Designing a nanobody against a RelE/ParE family toxin

The target is a type II toxin-antitoxin system RelE/ParE family toxin from Corynebacterium variabile.

Target sequence: MRFAQQDLKEYWLGGRLPRRVPPELRKRLSMKLATLAAVTSLEQLRIPPSNNLEKLRGDWDGYFSIRANQKYRIVFRWTEEGADDVDIIDYH

Starting nanobody, numbered sequentially along the chain: QVQLQESGGGLVQAGGSLRLSCAASGHTYNLSAVGWFRQAPGKEREFVGAIILRTGSTSYADSVKDRFTISRDNAKNTVYLEMNNLKPEDTAVYYCAARDFNEVSDYGEGEFEYWGQGTQVTVSS

All structures and binding outcomes here come from prediction, and none has been measured.

Round 1 makes E103Q and V104S in the nanobody's CDR3, and the pair ranks better than the start. E103 places a negative charge near the target's E54. Glutamine removes that charge, keeps the hydrogen bonds to the target's Y91 and the backbone of R57 and G58, and adds contact with L56. Position 104 only grazes the target's G58 and D59 with either residue. Relief of repulsion is a plausible explanation, though neither edit is tested alone. Both enter the working design.

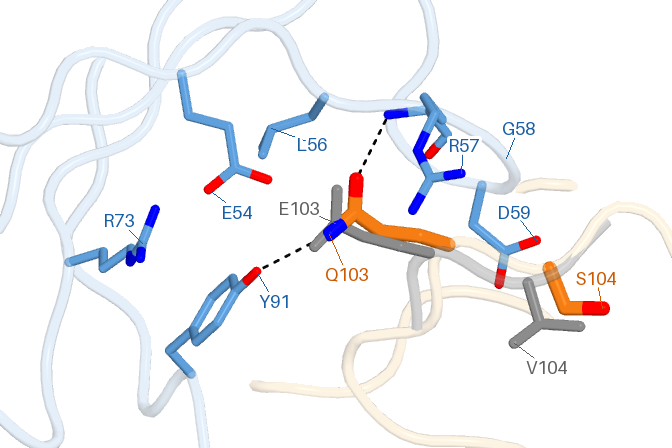
E103Q and V104S near the target's E54, L56 to D59 and Y91, with old side chains gray, new ones orange and target residues blue. Each close-up shows one of several predicted models, with close polar atoms joined by dashes; only those that persist from model to model count as bonds in the text.

Round 2 tries A33K in CDR1, which is expected to reduce affinity sharply. The alanine sits just within reach of the target's D59, and with lysine the nanobody has no reliable placement. Although the charges are complementary, the long side chain may not fit here. The edit is dropped.

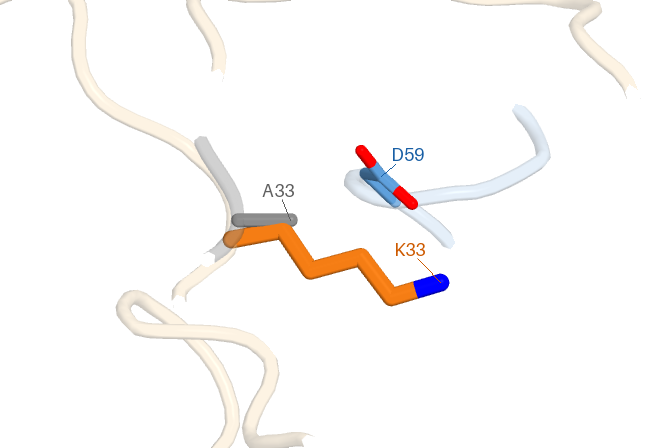
A33K beside the target's D59.

Round 3 puts A33N at the same position and is predicted to be harmless, ranking about level with the working design. The shorter asparagine rests against the target's D59 and hydrogen-bonds to it, while the nanobody's R54 loses contact with the target's Y63. The gain and loss may cancel. Alanine stays.

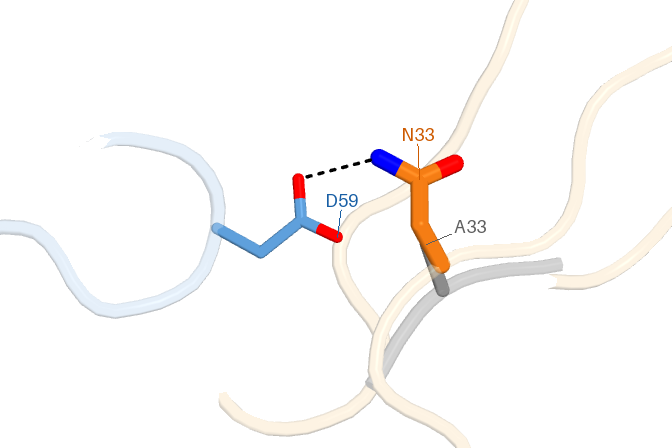
A33N beside the target's D59.

Round 4 combines R54H in CDR2 with R99K in CDR3 and comes out far behind in the prediction. R54 lies against the target's W60 and Y63 and forms a salt bridge with D87, while R99 forms one with the target's D59. Histidine is shorter and mostly neutral, and lysine lacks arginine's broad hydrogen-bonding group. Either change could explain why no dependable complex emerges, and neither is kept.

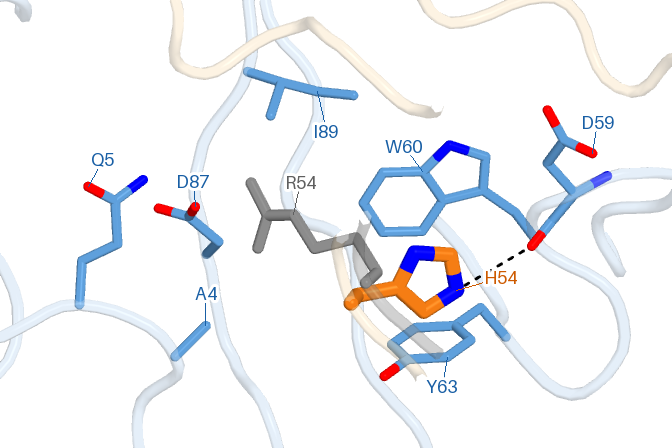
R54H among the target's W60, Y63 and D87.

In round 5, with I52F and R54Y in CDR2 and D106T in CDR3, the modelled interface improves. F52 keeps isoleucine's contact with the target's D59 and also reaches W60. Y54 trades the salt bridge to the target's D87 for a hydrogen bond, stays against W60, and meets A4 while leaving Y63. Position 106 has no lasting contact before or after.

Neighbouring residues adjust too. The nanobody's T55 now touches the target's Y63, Y29 gains a backbone hydrogen bond to Q5, and N102 shifts its backbone hydrogen bond from D59 to W60, while S32 lets go of D59. Aromatic rings around the target's tryptophan probably help, but the credit belongs to the set, and all three edits are carried forward.

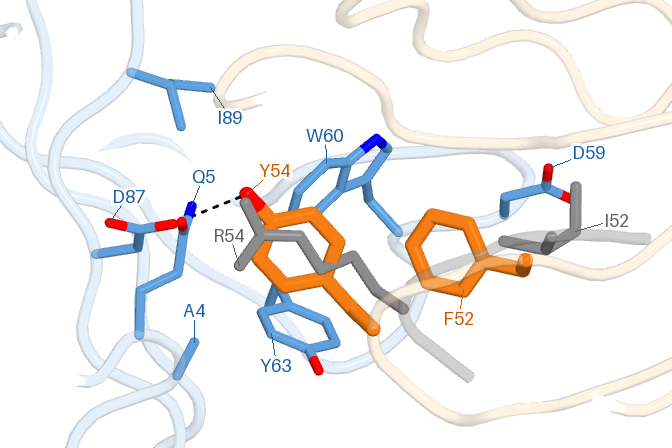
R54Y and I52F near the target's A4, D59, W60 and D87.

Round 6 pairs F52V with T55W in CDR2 and ranks far worse. The model cannot settle on a binding position. Valine may be too small to cover the target's D59 and W60 as phenylalanine does, and tryptophan may crowd the spot where threonine meets Y63. The working design is unchanged.

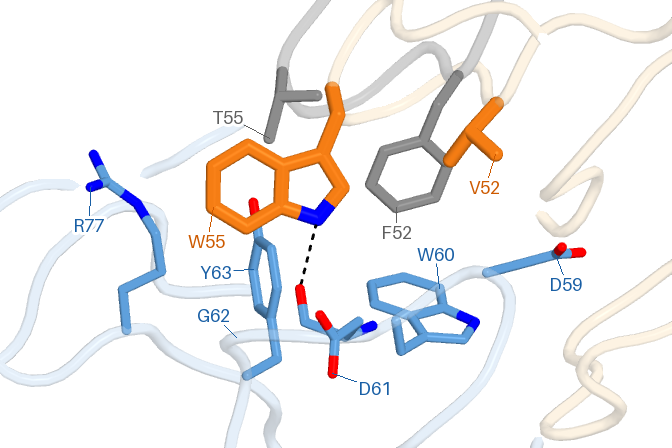
T55W and F52V near the target's D59, W60 and Y63.

Round 7 makes F52W and S104A, a pair predicted to be very harmful. In the working design, S104 shares a backbone hydrogen bond with the target's D59, which alanine could in principle retain. That makes the larger ring at 52, beside the target's D59 and W60, the likelier reason the pose becomes uncertain, though it is not isolated. Both edits are discarded.

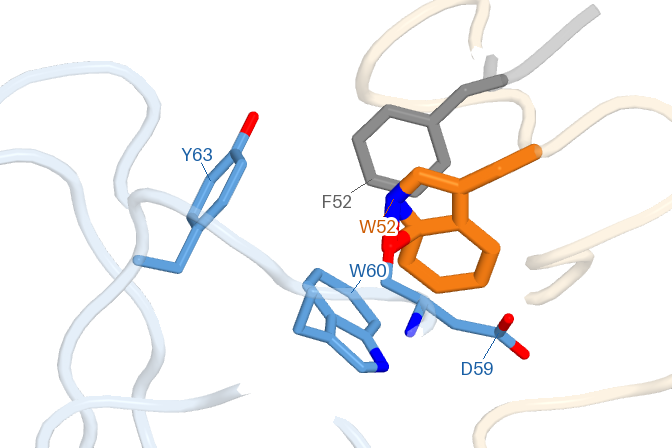
F52W beside the target's D59, W60 and Y63.

Round 8 introduces G108S in CDR3 and comes out ahead in the prediction. Neither residue makes sustained contact with the target, so contacts do not explain the gain. Serine may make the loop less flexible. It joins the working design.

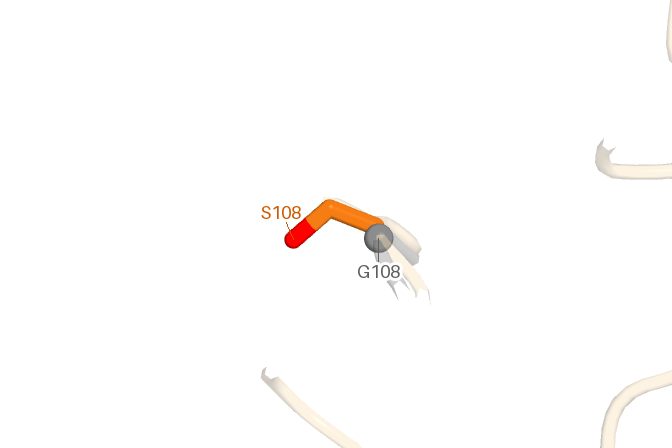
G108S, with no target residue close enough to be drawn.

Round 9 brings together F52K, R99K and F101M, and the modelled interface deteriorates badly, leaving no trustworthy pose. The edits remove the ring beside the target's D59 and W60, alter the salt bridge partner of D59, and replace the CDR3 phenylalanine nestled among the target's L56, W60, I89 and Y91. Flexible chains may fill these spaces less well than flat rings, but the blame cannot be divided. None is kept.

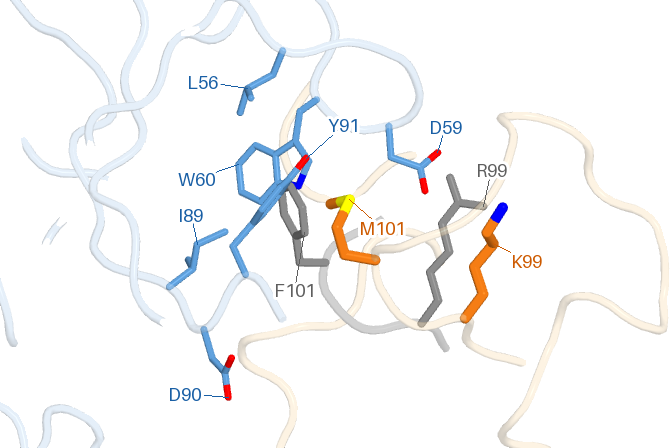
F101M and R99K near the target's L56, D59, W60, I89 and Y91.

Round 10 tests N30F in CDR1 with F52H and T55F, and ranks far worse. N30 lies against the target's D90 and hydrogen-bonds to its backbone, which a phenylalanine side chain cannot do. Histidine offers the target's W60 a smaller, more polar ring, and F55 adds bulk by Y63. Any of these could account for the unresolved binding position, and all are dropped.

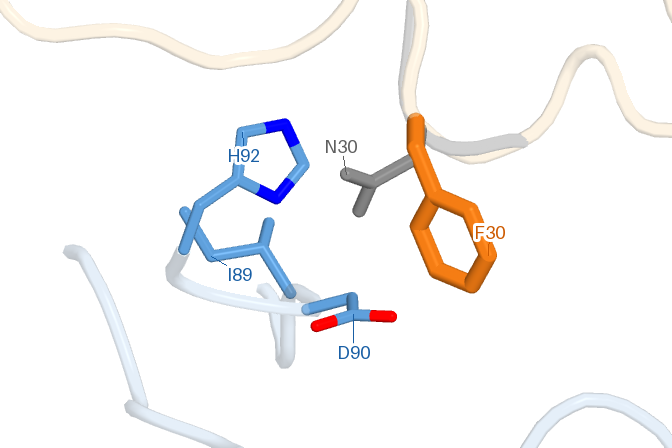
N30F near the target's I89, D90 and H92, with the variant laid onto the earlier design's pose.

Round 11 makes Y54K and, in CDR3, Y107V, which together are expected to reduce affinity greatly. In the working design, Y54 hydrogen-bonds to the target's D87 and Y107 to D59, and each also lies against its partner. Lysine could pair with D87 but offers W60 no flat face, and valine has neither tyrosine's reach nor its hydroxyl. No convincing complex forms in the model, so both tyrosines stay.

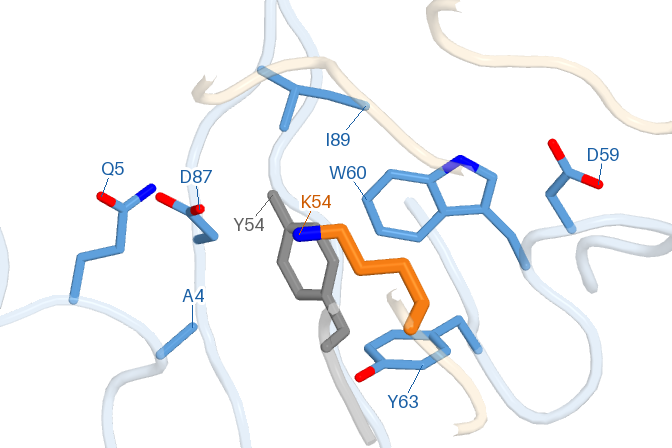
Y54K among the target's A4, W60 and D87.

Round 12 tries Q103W alone and falls far behind in the prediction. Glutamine fits against the target's L56 and hydrogen-bonds with Y91 and the backbone of R57 and G58. With tryptophan the placement is unreliable, probably because the bulky ring cannot reproduce that close polar fit. Glutamine is retained.

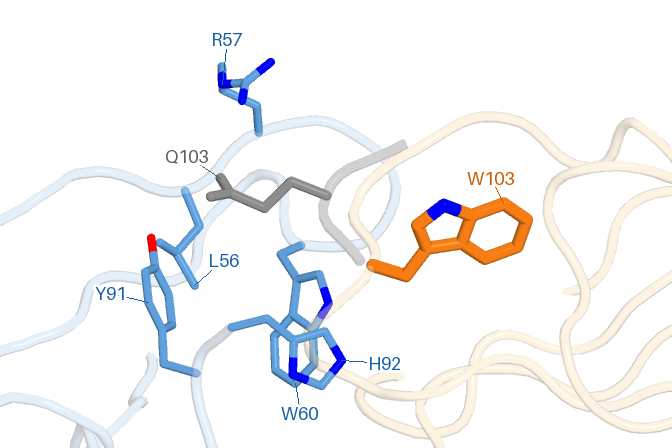
Q103W near the target's L56, R57 and Y91, with the variant laid onto the earlier design's pose.

Round 13 makes Y107K, which is predicted to be strongly harmful. The nanobody gives up tyrosine's packing and hydrogen bond with the target's D59 and no longer docks convincingly. As at position 33, a positive charge near this aspartate is not enough, which suggests that shape and hydrogen-bond geometry matter more. The edit is dropped.

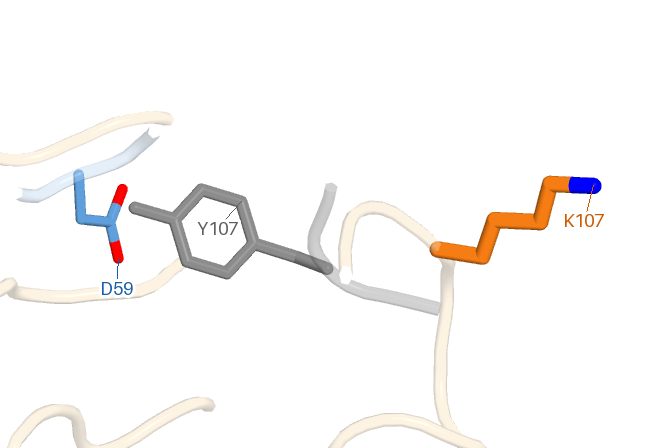
Y107K beside the target's D59, with the variant laid onto the earlier design's pose.

Round 14 combines N30D and F101Y and ranks far worse. Both look conservative, yet the model finds no secure pose. Aspartate loses the amide that can donate a hydrogen bond to the backbone of the target's D90, and brings like charges together. Tyrosine adds a hydroxyl to the largely hydrophobic site formed by the target's L56, W60, I89 and Y91. Either could be responsible, and neither is kept.

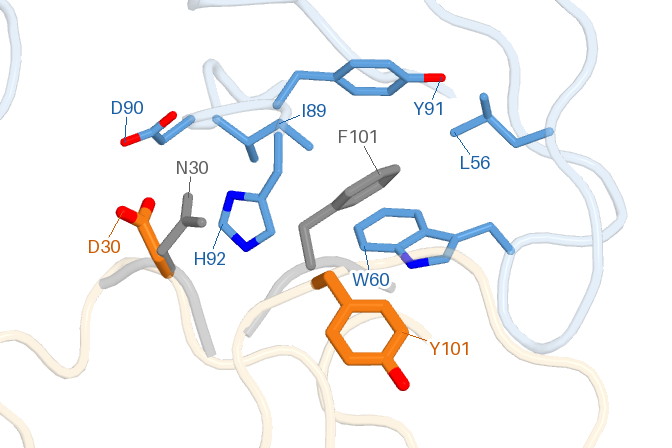
F101Y and N30D near the target's L56, W60, I89, D90 and Y91, with the variant laid onto the earlier design's pose.

Round 15 returns to A33N, now with S57K in CDR2, and the pair is expected to enhance affinity. N33 again hydrogen-bonds to the target's D59, while the nanobody's S104 loses its backbone bond to that residue. Position 57 has no stable contact as serine or lysine. A33N made little difference in round 3, so the gain may come from the changed surroundings, from lysine's longer-range attraction to this acidic region, or from both. The two edits enter the working design.

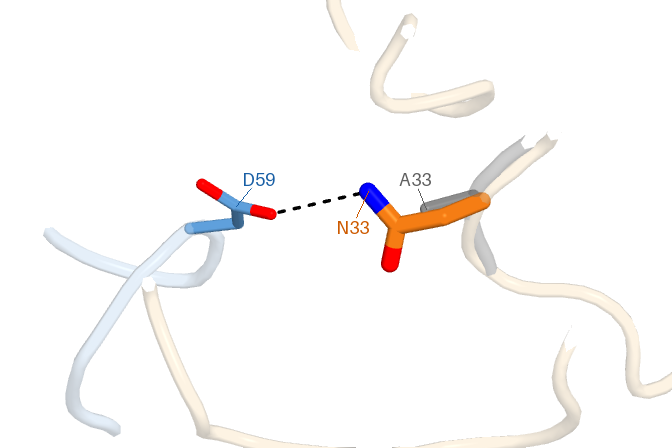
A33N next to the target's D59.

Round 16 makes N30Y, T55Y and Y107K, and the modelled interface deteriorates severely, with no credible pose. Y107K alone had a similar result and could explain this one. Little can therefore be learned about placing rings where N30 meets the target's D90 and T55 meets Y63. All three edits are discarded.

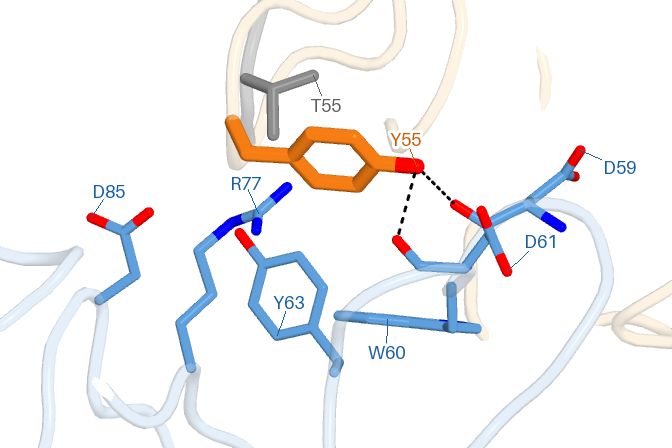
T55Y near the target's W60, D61, Y63 and D85.

Round 17 tries Y29E in CDR1 and comes out far behind in the prediction. The complex still forms in the model, and glutamate keeps the backbone hydrogen bond to the target's Q5 and the contact with R20. It loses tyrosine's packing against Q5, however, and no salt bridge with R20 appears. The missing ring, perhaps with repulsion from the target's nearby D7, may explain the drop. Tyrosine stays.

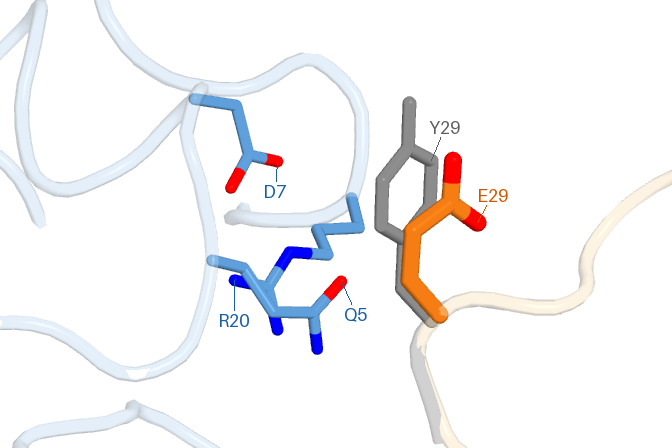
Y29E near the target's Q5, D7 and R20.

The best design is the one from round 15, carrying A33N, I52F, R54Y, S57K, E103Q, V104S, D106T and G108S. It ranks far better than the start, and its interface is predicted with confidence.

Final sequence: QVQLQESGGGLVQAGGSLRLSCAASGHTYNLSNVGWFRQAPGKEREFVGAIFLYTGKTSYADSVKDRFTISRDNAKNTVYLEMNNLKPEDTAVYYCAARDFNQSSTYSEGEFEYWGQGTQVTVSS

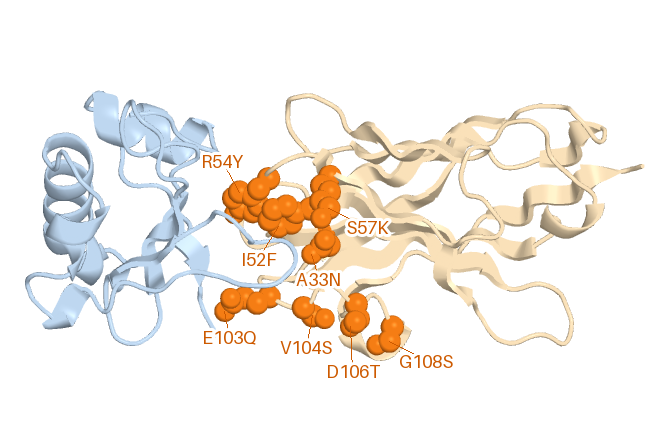
The whole final complex, with the target pale blue, the nanobody pale orange and side chains that differ from the start as orange spheres.

The predictions favor a binder that surrounds the target's W60 with aromatic rings and gives the neighbouring D59 well-placed polar partners. The nanobody's F52, Y54 and F101 provide the rings, with Y54 also bonding to the target's D87 and F101 reaching L56, I89 and Y91. The target's D59 takes a salt bridge from R99 and hydrogen bonds from N33 and Y107. Around this core, the favored nanobody has a neutral amide at 103 along the target's L56 to G58, another at 30 for the backbone of D90, a tyrosine at 29 against Q5 and R20, and a small threonine at 55 beside Y63.

On their own, lysine at 33 or 107, tryptophan at 103 and glutamate at 29 are each predicted to be very harmful. Every variant that replaces the nanobody's N30, F52, Y54, T55, R99 or F101 also ranks far worse, although those edits always come in combinations, so the case against each is less certain. The predictions favor preserving these close fits and avoiding extra bulk or charge chosen only to oppose a target residue, while positions without direct contact, such as the nanobody's 108, leave room for improvement.